Biochemist: How does a nanobody grip a surface where aromatic rings and aliphatic side chains, which favor burial, lie among polar groups that need hydrogen-bond partners? That is the problem with our target, a transcriptional regulator.

The target sequence is: MSHRTPTDILVLHAVRVLGYAETARIAARFALPAEIAAEHLLDAQARGWVSHTAFAGDSGWSLTETGKMQGERLLAAELDRYGTRAVVVQVHRDFLPHNVTVADACTAWQLAEIGIGEDTGTIDETITRLAAAAHALAELEARLVAEMDRFAGYHQRFAYALERARTDPAWITATDRDSCHRVWFEFHEDLIASLGLTR

The starting nanobody is: QVQLVESGGGLVQPGGSLRLSCAASGFIFPFYDMNWYRQVPGQGLEWVTSIYADGSTSYADSVKGRFTVSRDNPKSTVSLQMNSLKPEDTGVYYCMAVSVHLPGLGHWGQGTQVTVSS

Predicted structure:
Amino acid sequence: MSHRTPTDILVLHAVRVLGYAETARIAARFALPAEIAAEHLLDAQARGWVSHTAFAGDSGWSLTETGKMQGERLLAAELDRYGTRAVVVQVHRDFLPHNVTVADACTAWQLAEIGIGEDTGTIDETITRLAAAAHALAELEARLVAEMDRFAGYHQRFAYALERARTDPAWITATDRDSCHRVWFEFHEDLIASLGLTR
Amino acid sequence: QVQLVESGGGLVQPGGSLRLSCAASGFIFPFYDMNWYRQVPGQGLEWVTSIYADGSTSYADSVKGRFTVSRDNPKSTVSLQMNSLKPEDTGVYYCMAVSVHLPGLGHWGQGTQVTVSS
Repeated sequence: MSHRTPTDILVLHAVRVLGYAETARIAARFALPAEIAAEHLLDAQARGWVSHTAFAGDSGWSLTETGKMQGERLLAAELDRYGTRAVVVQVHRDFLPHNVTVADACTAWQLAEIGIGEDTGTIDETITRLAAAAHALAELEARLVAEMDRFAGYHQRFAYALERARTDPAWITATDRDSCHRVWFEFHEDLIASLGLTR
Repeated sequence: QVQLVESGGGLVQPGGSLRLSCAASGFIFPFYDMNWYRQVPGQGLEWVTSIYADGSTSYADSVKGRFTVSRDNPKSTVSLQMNSLKPEDTGVYYCMAVSVHLPGLGHWGQGTQVTVSS
């Protein structure tokens, strides 16, 4: 039986996995009504768990250190309540070799794109390596979603970005969209937050 | 748009000094750790120094005591003072920014050439 995460936890967790995001994006992350997400963000702000900042026409919410600790406590309690910790631990262990591949591929591409160092990565080589990671992500996500609904969607978002990257390479690492790297980073952050780990 | 623009590179004799600057725009500068990397001819990319959002610094052993990194948050700039330069310091120096809120994803500048004559 796949468990549903409470809305207040999902809002705080959306801030964690997105890093820095406006209310609309936080709400969209888990398909929440924008008004509901906004109310929870204001409550979290009042508790000192999130802060809202604006700079140079950009604005958004981010976690405070207290909010990071509270979010990890809530997620740990969720895993214990549903008895799902062992599955998440196993997925994290199986994830790590693929993370090395994705990190190396994205780094090599980013450096090649801006002309740093020797040409060690082509767009075709990068897409090939990321396609292998997409297959792994689908399997890892399926194991998590069998236990908890909140883990759904990473493979679909990653695969979409990868398909877009075939004609627009910005979809590999760009920070202004759900690029391959950004979606993969979110997945890793979700595992880290769930298990209370450090990178 | 995120931009990092390095400047201040040039040709200098061994024992000389240079001051590099990196002008940042398009992000909330105080929330970023700032880094200097260098590409030495025929070698890979080498980390040189970091100045963190909280103002603390770290240095690679090869430059410790000779290089000083600093940041000016109001001007959105980071600087690298390089003293007692050696031929081994020759390379292209890159500024790199990493968000404290989304670590692991960096923004890179175009680089500035530093040449220390043999």

Structural biologist: The structures and outcomes here are all computed predictions, with no binding measurements behind them. Numbering is sequential along each chain, not by an antibody scheme. At the start, the binder's CDR1 loop lies against target Tyr20, Thr53 and Phe55, while CDR3 reaches target Gly19, Gln110, Thr175, His181 and Phe185. Framework residues cover target Leu111, Ile114 and Ile116, and binder Trp108 hydrogen-bonds to target Gln110.

Biochemist: Each step swaps binder residues in the best design so far. What happens with Gly106 to Lys, in CDR3?

Structural biologist: Predicted binding is weaker. The glycine's backbone hydrogen-bonds to target Gln110, but the lysine variant cannot be placed reliably on the target, so the cause is unclear. The starting design stays.

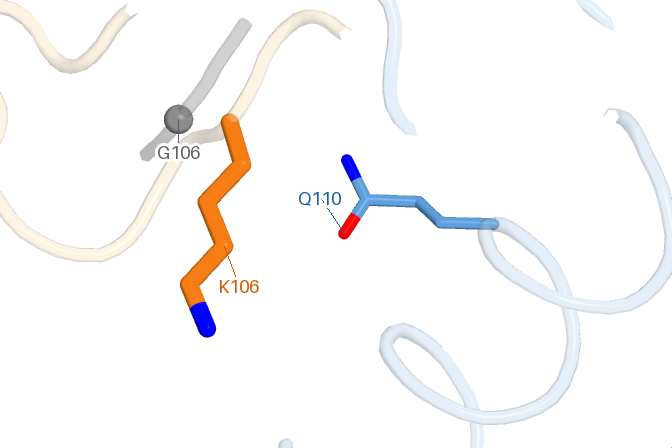
Gly106 to Lys beside target Gln110, with the old residue in gray, the new in orange and the target's residues in blue. Throughout, dashed lines are the polar contacts of just the one model drawn; the text follows the consensus of the predictions, so the two can differ.

Biochemist: What about Phe27 to Leu in CDR1, with Gly104 to Arg in CDR3?

Structural biologist: The pair comes out behind in the prediction. Phe27 only grazes target Phe55, as Gly104 does target His181, and the variant's position is uncertain. Arginine may restrict a turn that needs glycine's flexibility, though either swap could be responsible.

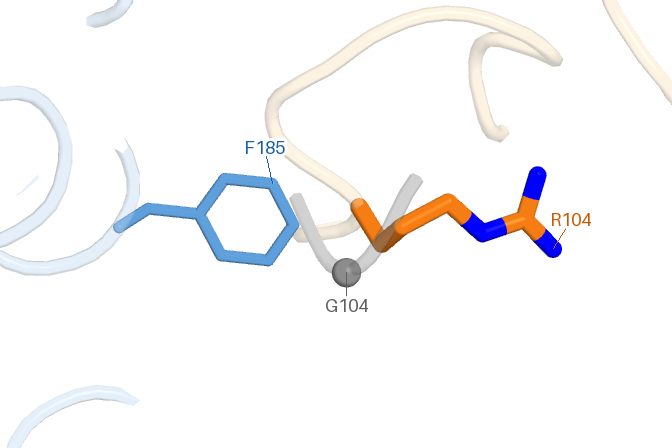
Gly104 to Arg, shown with target Phe185.

Biochemist: And Leu102 to Ile with Pro103 to Met, both in CDR3?

Structural biologist: That is a predicted loss. Both original residues rest against target Phe185, and the variant has no dependable arrangement. Since the replacements are also hydrophobic, shape or proline's rigidity probably matters here.

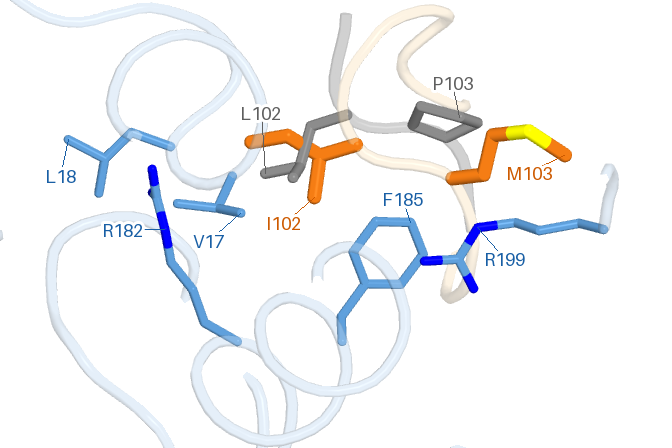
Leu102 to Ile and Pro103 to Met near target Leu18, Arg182 and Phe185.

Biochemist: How does Pro103 to Arg with Leu105 to Ser fare?

Structural biologist: It is expected to reduce affinity greatly. Pro103 meets target Phe185 and Leu105 meets target His181. The new contacts cannot be trusted, but polar side chains would plausibly cover those rings less well. We still hold the starting design.

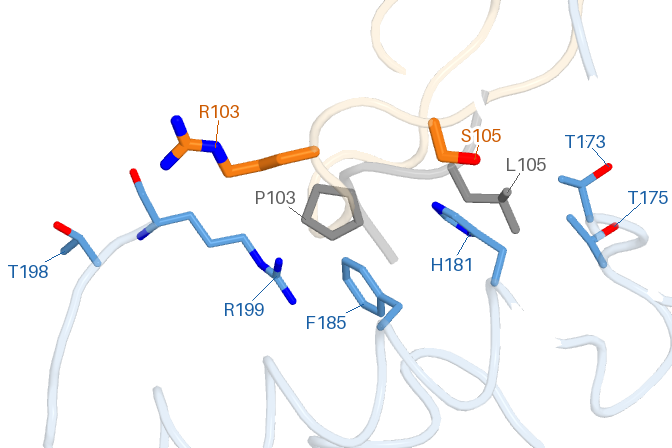
Pro103 to Arg and Leu105 to Ser, laid onto the earlier design's pose, near target His181 and Phe185.

Biochemist: Take the CDR3 histidines: His101 to Phe and His107 to Asn.

Structural biologist: This step comes out ahead in the prediction and becomes the best design so far. His101 touches target Gly19, whereas Phe101 also reaches target Tyr20 and Ser62, suggesting that a nonpolar ring fits this patch better. Asn107 touches target Thr175 more lightly than histidine does, and binder Trp108 loses its hydrogen bond to target Gln110. The swaps come together, so neither gets sole credit.

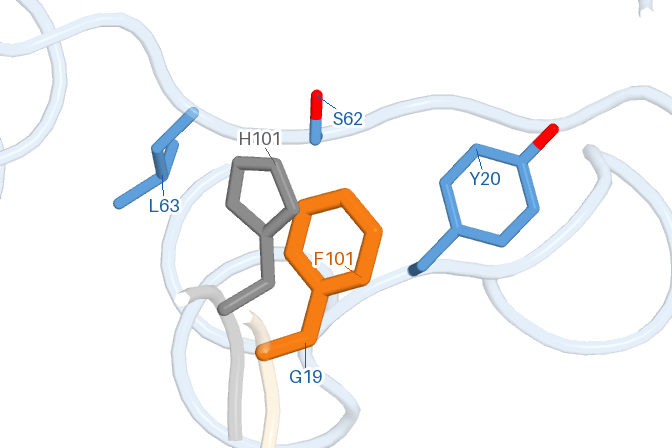
His101 to Phe beside target Gly19, Tyr20 and Ser62.

Biochemist: From there, what about Pro30 to Leu in CDR1, with Phe101 to Trp?

Structural biologist: Predicted binding is weaker, so neither is kept. Pro30 leans on target Phe55, while leucine finds no lasting contact. Trp101 reaches the same target residues as phenylalanine. The lost CDR1 contact may be the cost, though the larger ring could contribute.

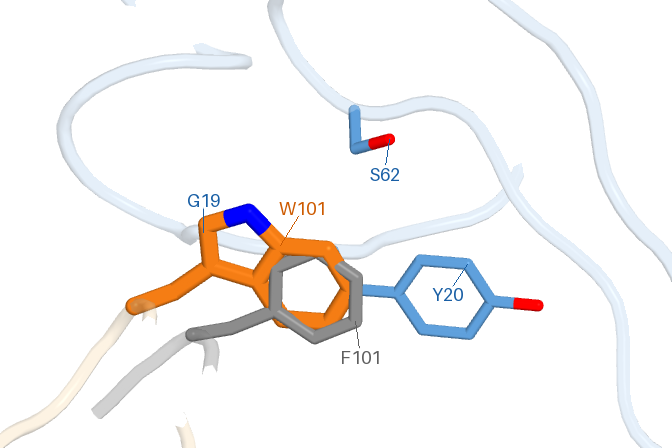
Phe101 to Trp with target Gly19, Tyr20 and Ser62.

Biochemist: What do Pro103 to Trp and Leu105 to Tyr do?

Structural biologist: They bring a large predicted loss. Proline and leucine sit against target Phe185 and His181 respectively, and with the aromatic replacements no convincing complex emerges. The rings may be too bulky, or the loop may lose its shape without proline.

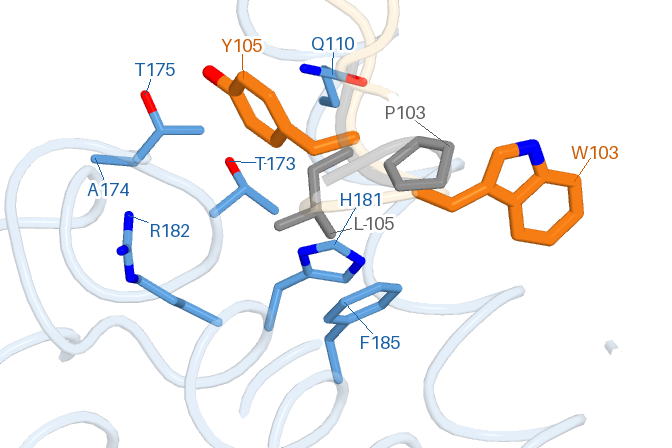
Pro103 to Trp and Leu105 to Tyr near target Thr175, His181 and Phe185.

Biochemist: And Gly106 to Lys, now alongside Phe101 and Asn107?

Structural biologist: Predicted binding is much stronger, making this the best design so far. Lys106 keeps the backbone hydrogen bond to target Gln110, and binder Trp108 regains its own bond to that residue. No salt bridge appears, so lysine may act by steadying the backbone. The same swap is unfavorable in the starting design, so its effect seems to depend on the residues at 101 and 107.

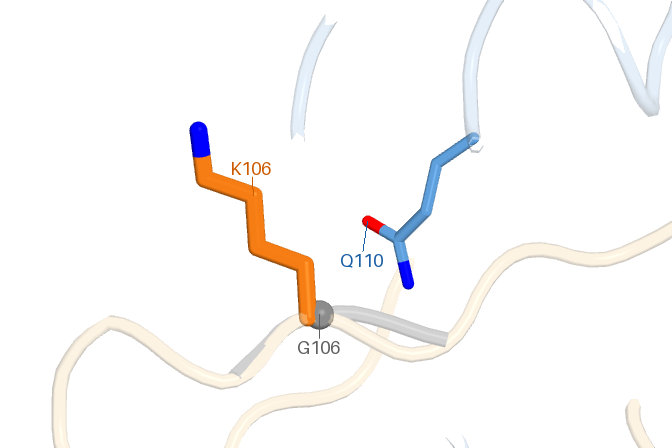
Gly106 to Lys next to target Gln110.

Biochemist: What does Phe27 to Trp change?

Structural biologist: Predicted binding is essentially unchanged, and Phe27 stays. Phenylalanine has no consistent target contact here, and tryptophan merely brushes target Phe55 and Asp58, apparently too lightly to matter.

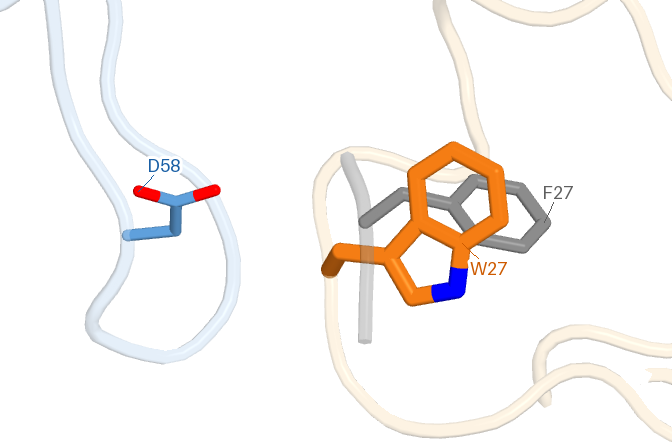
Phe27 to Trp near target Asp58.

Biochemist: Suppose we take Asn107 to His, the starting residue.

Structural biologist: That falls far behind in the prediction. Both residues hydrogen-bond to target Thr175, and histidine adds packing there, but the bond between binder Trp108 and target Gln110 disappears. The ring may displace the neighboring tryptophan. This single swap does isolate a preference for asparagine in this design.

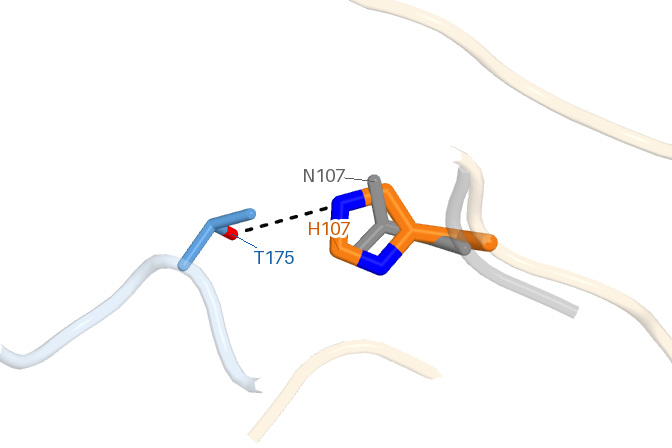
Asn107 to His beside target Thr175.

Biochemist: How about Pro103 to Tyr with Asn107 to Ser?

Structural biologist: Predicted binding is much weaker. Tyr103 meets target Arg199 instead of Phe185, and binder Leu102 also leaves that ring. Ser107 only skims target Thr175, without asparagine's hydrogen bond. A new contact between binder Phe29 and target Phe55 evidently cannot compensate.

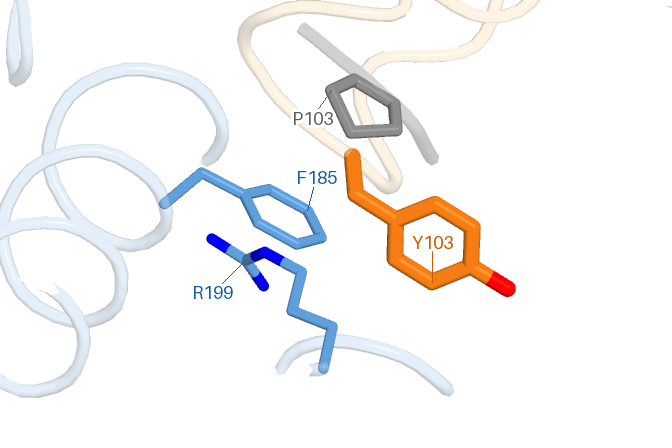
Pro103 to Tyr with target Phe185 and Arg199.

Biochemist: What comes of Leu105 to Phe with Asn107 to Arg?

Structural biologist: The pair is expected to reduce affinity sharply. Like leucine, Phe105 contacts target Thr175, His181, Arg182 and Phe185, and Arg107 retains the hydrogen bond to target Thr175, which binder Leu102 now touches too. However, binder Trp108 loses both its bond and its packing with target Gln110, and binder Gln39 leaves target Ile116. The extra bulk may shift the framework.

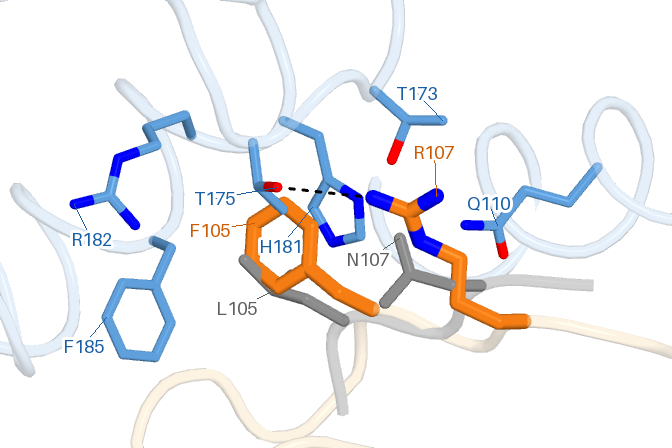
Leu105 to Phe and Asn107 to Arg among target Gln110, Thr175, His181 and Phe185.

Biochemist: In CDR1, what about Ile28 to Val with Tyr32 to His?

Structural biologist: That is a predicted gain, and both swaps join the best design so far. Valine touches target Tyr20, Phe55 and Asp58, just as isoleucine does, and neither residue at 32 holds a stable target contact. The contacts don't explain the gain or say which swap supplies it.

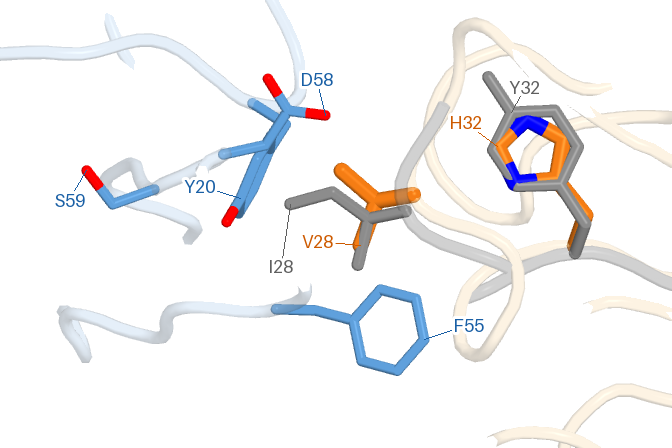
Ile28 to Val and Tyr32 to His, shown with target Tyr20, Phe55 and Asp58.

Biochemist: And Gly104 to Pro?

Structural biologist: The predicted loss is large. Glycine makes only glancing contact with target His181, and proline settles against target Phe185, but binder Trp108 loses its hydrogen bond to target Gln110. As the arginine variant also suggests, this turn may need backbone angles that glycine adopts most easily.

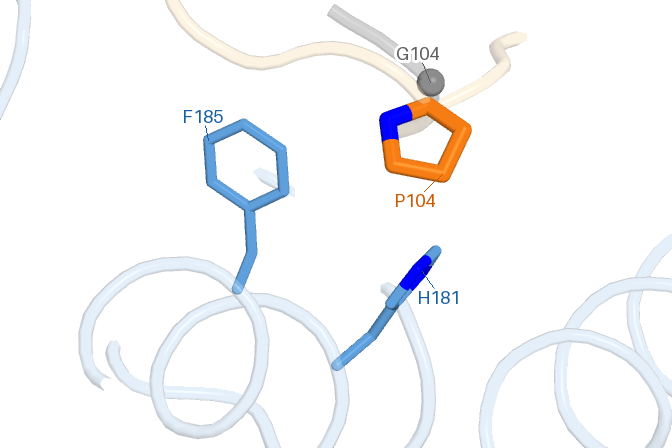
Gly104 to Pro near target His181 and Phe185.

Biochemist: What is the effect of Phe29 to Tyr, in CDR1?

Structural biologist: The prediction is about level, so Phe29 remains. Either ring just grazes target Phe55, and the added hydroxyl finds no partner on the target.

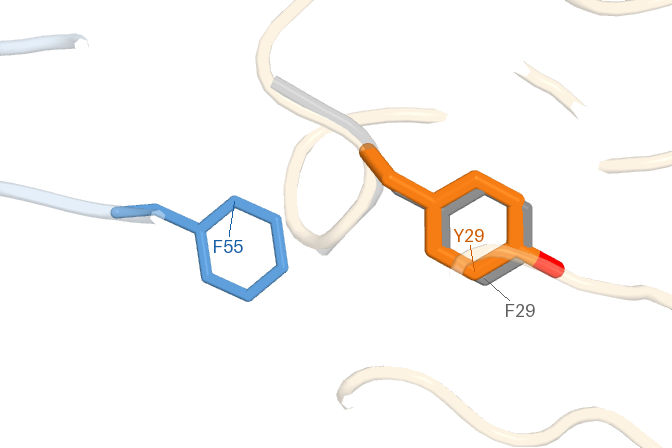
Phe29 to Tyr beside target Phe55.

Biochemist: How do Phe101 to Ile and Lys106 to Ile fare?

Structural biologist: They come out far behind in the prediction. Ile101 keeps target Gly19 but loses Tyr20 and Ser62, while Ile106 preserves the backbone bond to target Gln110. Binder Trp108 loses its bond there, binder Phe31 leaves target Thr53, and binder Leu105 leaves target His181. Binder Phe29 and Leu102 pick up target Phe55 and Gly19 respectively, suggesting a broad shift that cannot be pinned on either swap.

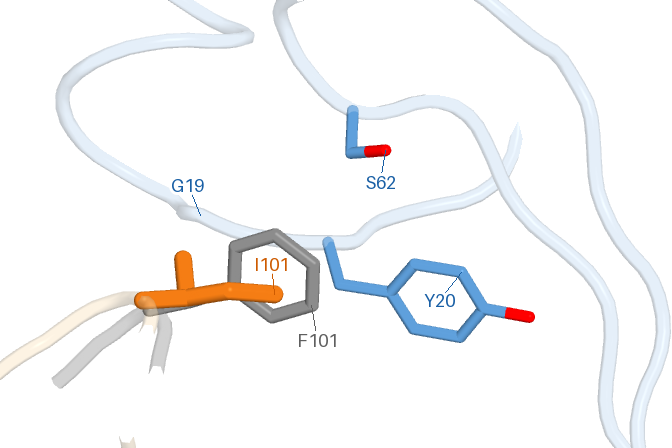
Phe101 to Ile with target Gly19, Tyr20 and Ser62.

Biochemist: And Phe101 to Ser with Leu102 to Glu?

Structural biologist: Predicted binding is far weaker. Phe101 covers target Gly19, Tyr20 and Ser62, and Leu102 lies against target Phe185, whereas the variant's placement is unresolved. Serine is probably too small for its patch, and a carboxylate is generally a poor partner for an aromatic face.

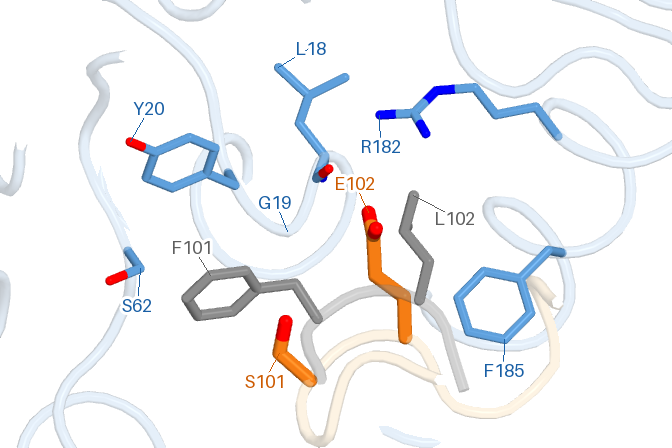
Phe101 to Ser and Leu102 to Glu near target Gly19, Tyr20, Ser62 and Phe185.

Biochemist: Which design is best overall?

Structural biologist: The one carrying Ile28 to Val, Tyr32 to His, His101 to Phe, Gly106 to Lys and His107 to Asn. Its predicted binding is much stronger than the starting design's, and its interface is modelled with confidence.

Its sequence is: QVQLVESGGGLVQPGGSLRLSCAASGFVFPFHDMNWYRQVPGQGLEWVTSIYADGSTSYADSVKGRFTVSRDNPKSTVSLQMNSLKPEDTGVYYCMAVSVFLPGLKNWGQGTQVTVSS

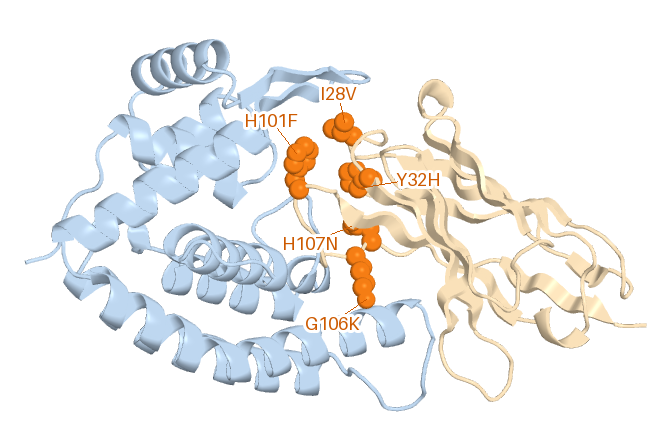
The whole final complex, with the target in pale blue, the binder in pale orange and side chains that differ from the start as orange spheres.

Biochemist: So what does this target want from a binder?

Structural biologist: The predictions favor a closely fitted, largely hydrophobic CDR3. That means phenylalanine at 101 against target Gly19, Tyr20 and Ser62, Leu102 and Pro103 against target Phe185, a flexible Gly104, and Leu105 beside target His181. A compact hydrogen-bonding asparagine at 107 suits target Thr175, and with Phe101 and Asn107 present, lysine is favored at 106, where the backbone bonds to target Gln110.

Around that loop, binder Val28, Pro30 and Phe31 supply nonpolar cover for target Tyr20, Thr53 and Phe55, while framework Leu45, Tyr94 and Trp108 cover target Leu111, Ile114 and Ile116. Enlarging the aromatic side chains at binder positions 27 and 29 makes little difference.

The predictions disfavor replacing Pro103 or Gly104, putting small polar or charged residues at the hydrophobic CDR3 positions, and adding bulk at 105 or 107, although much of that evidence comes from paired swaps. They also favor preserving the hydrogen bond from binder Trp108 to target Gln110. One step gains despite losing it, but it vanishes in several large predicted losses, even when the swapped residue itself makes more contact.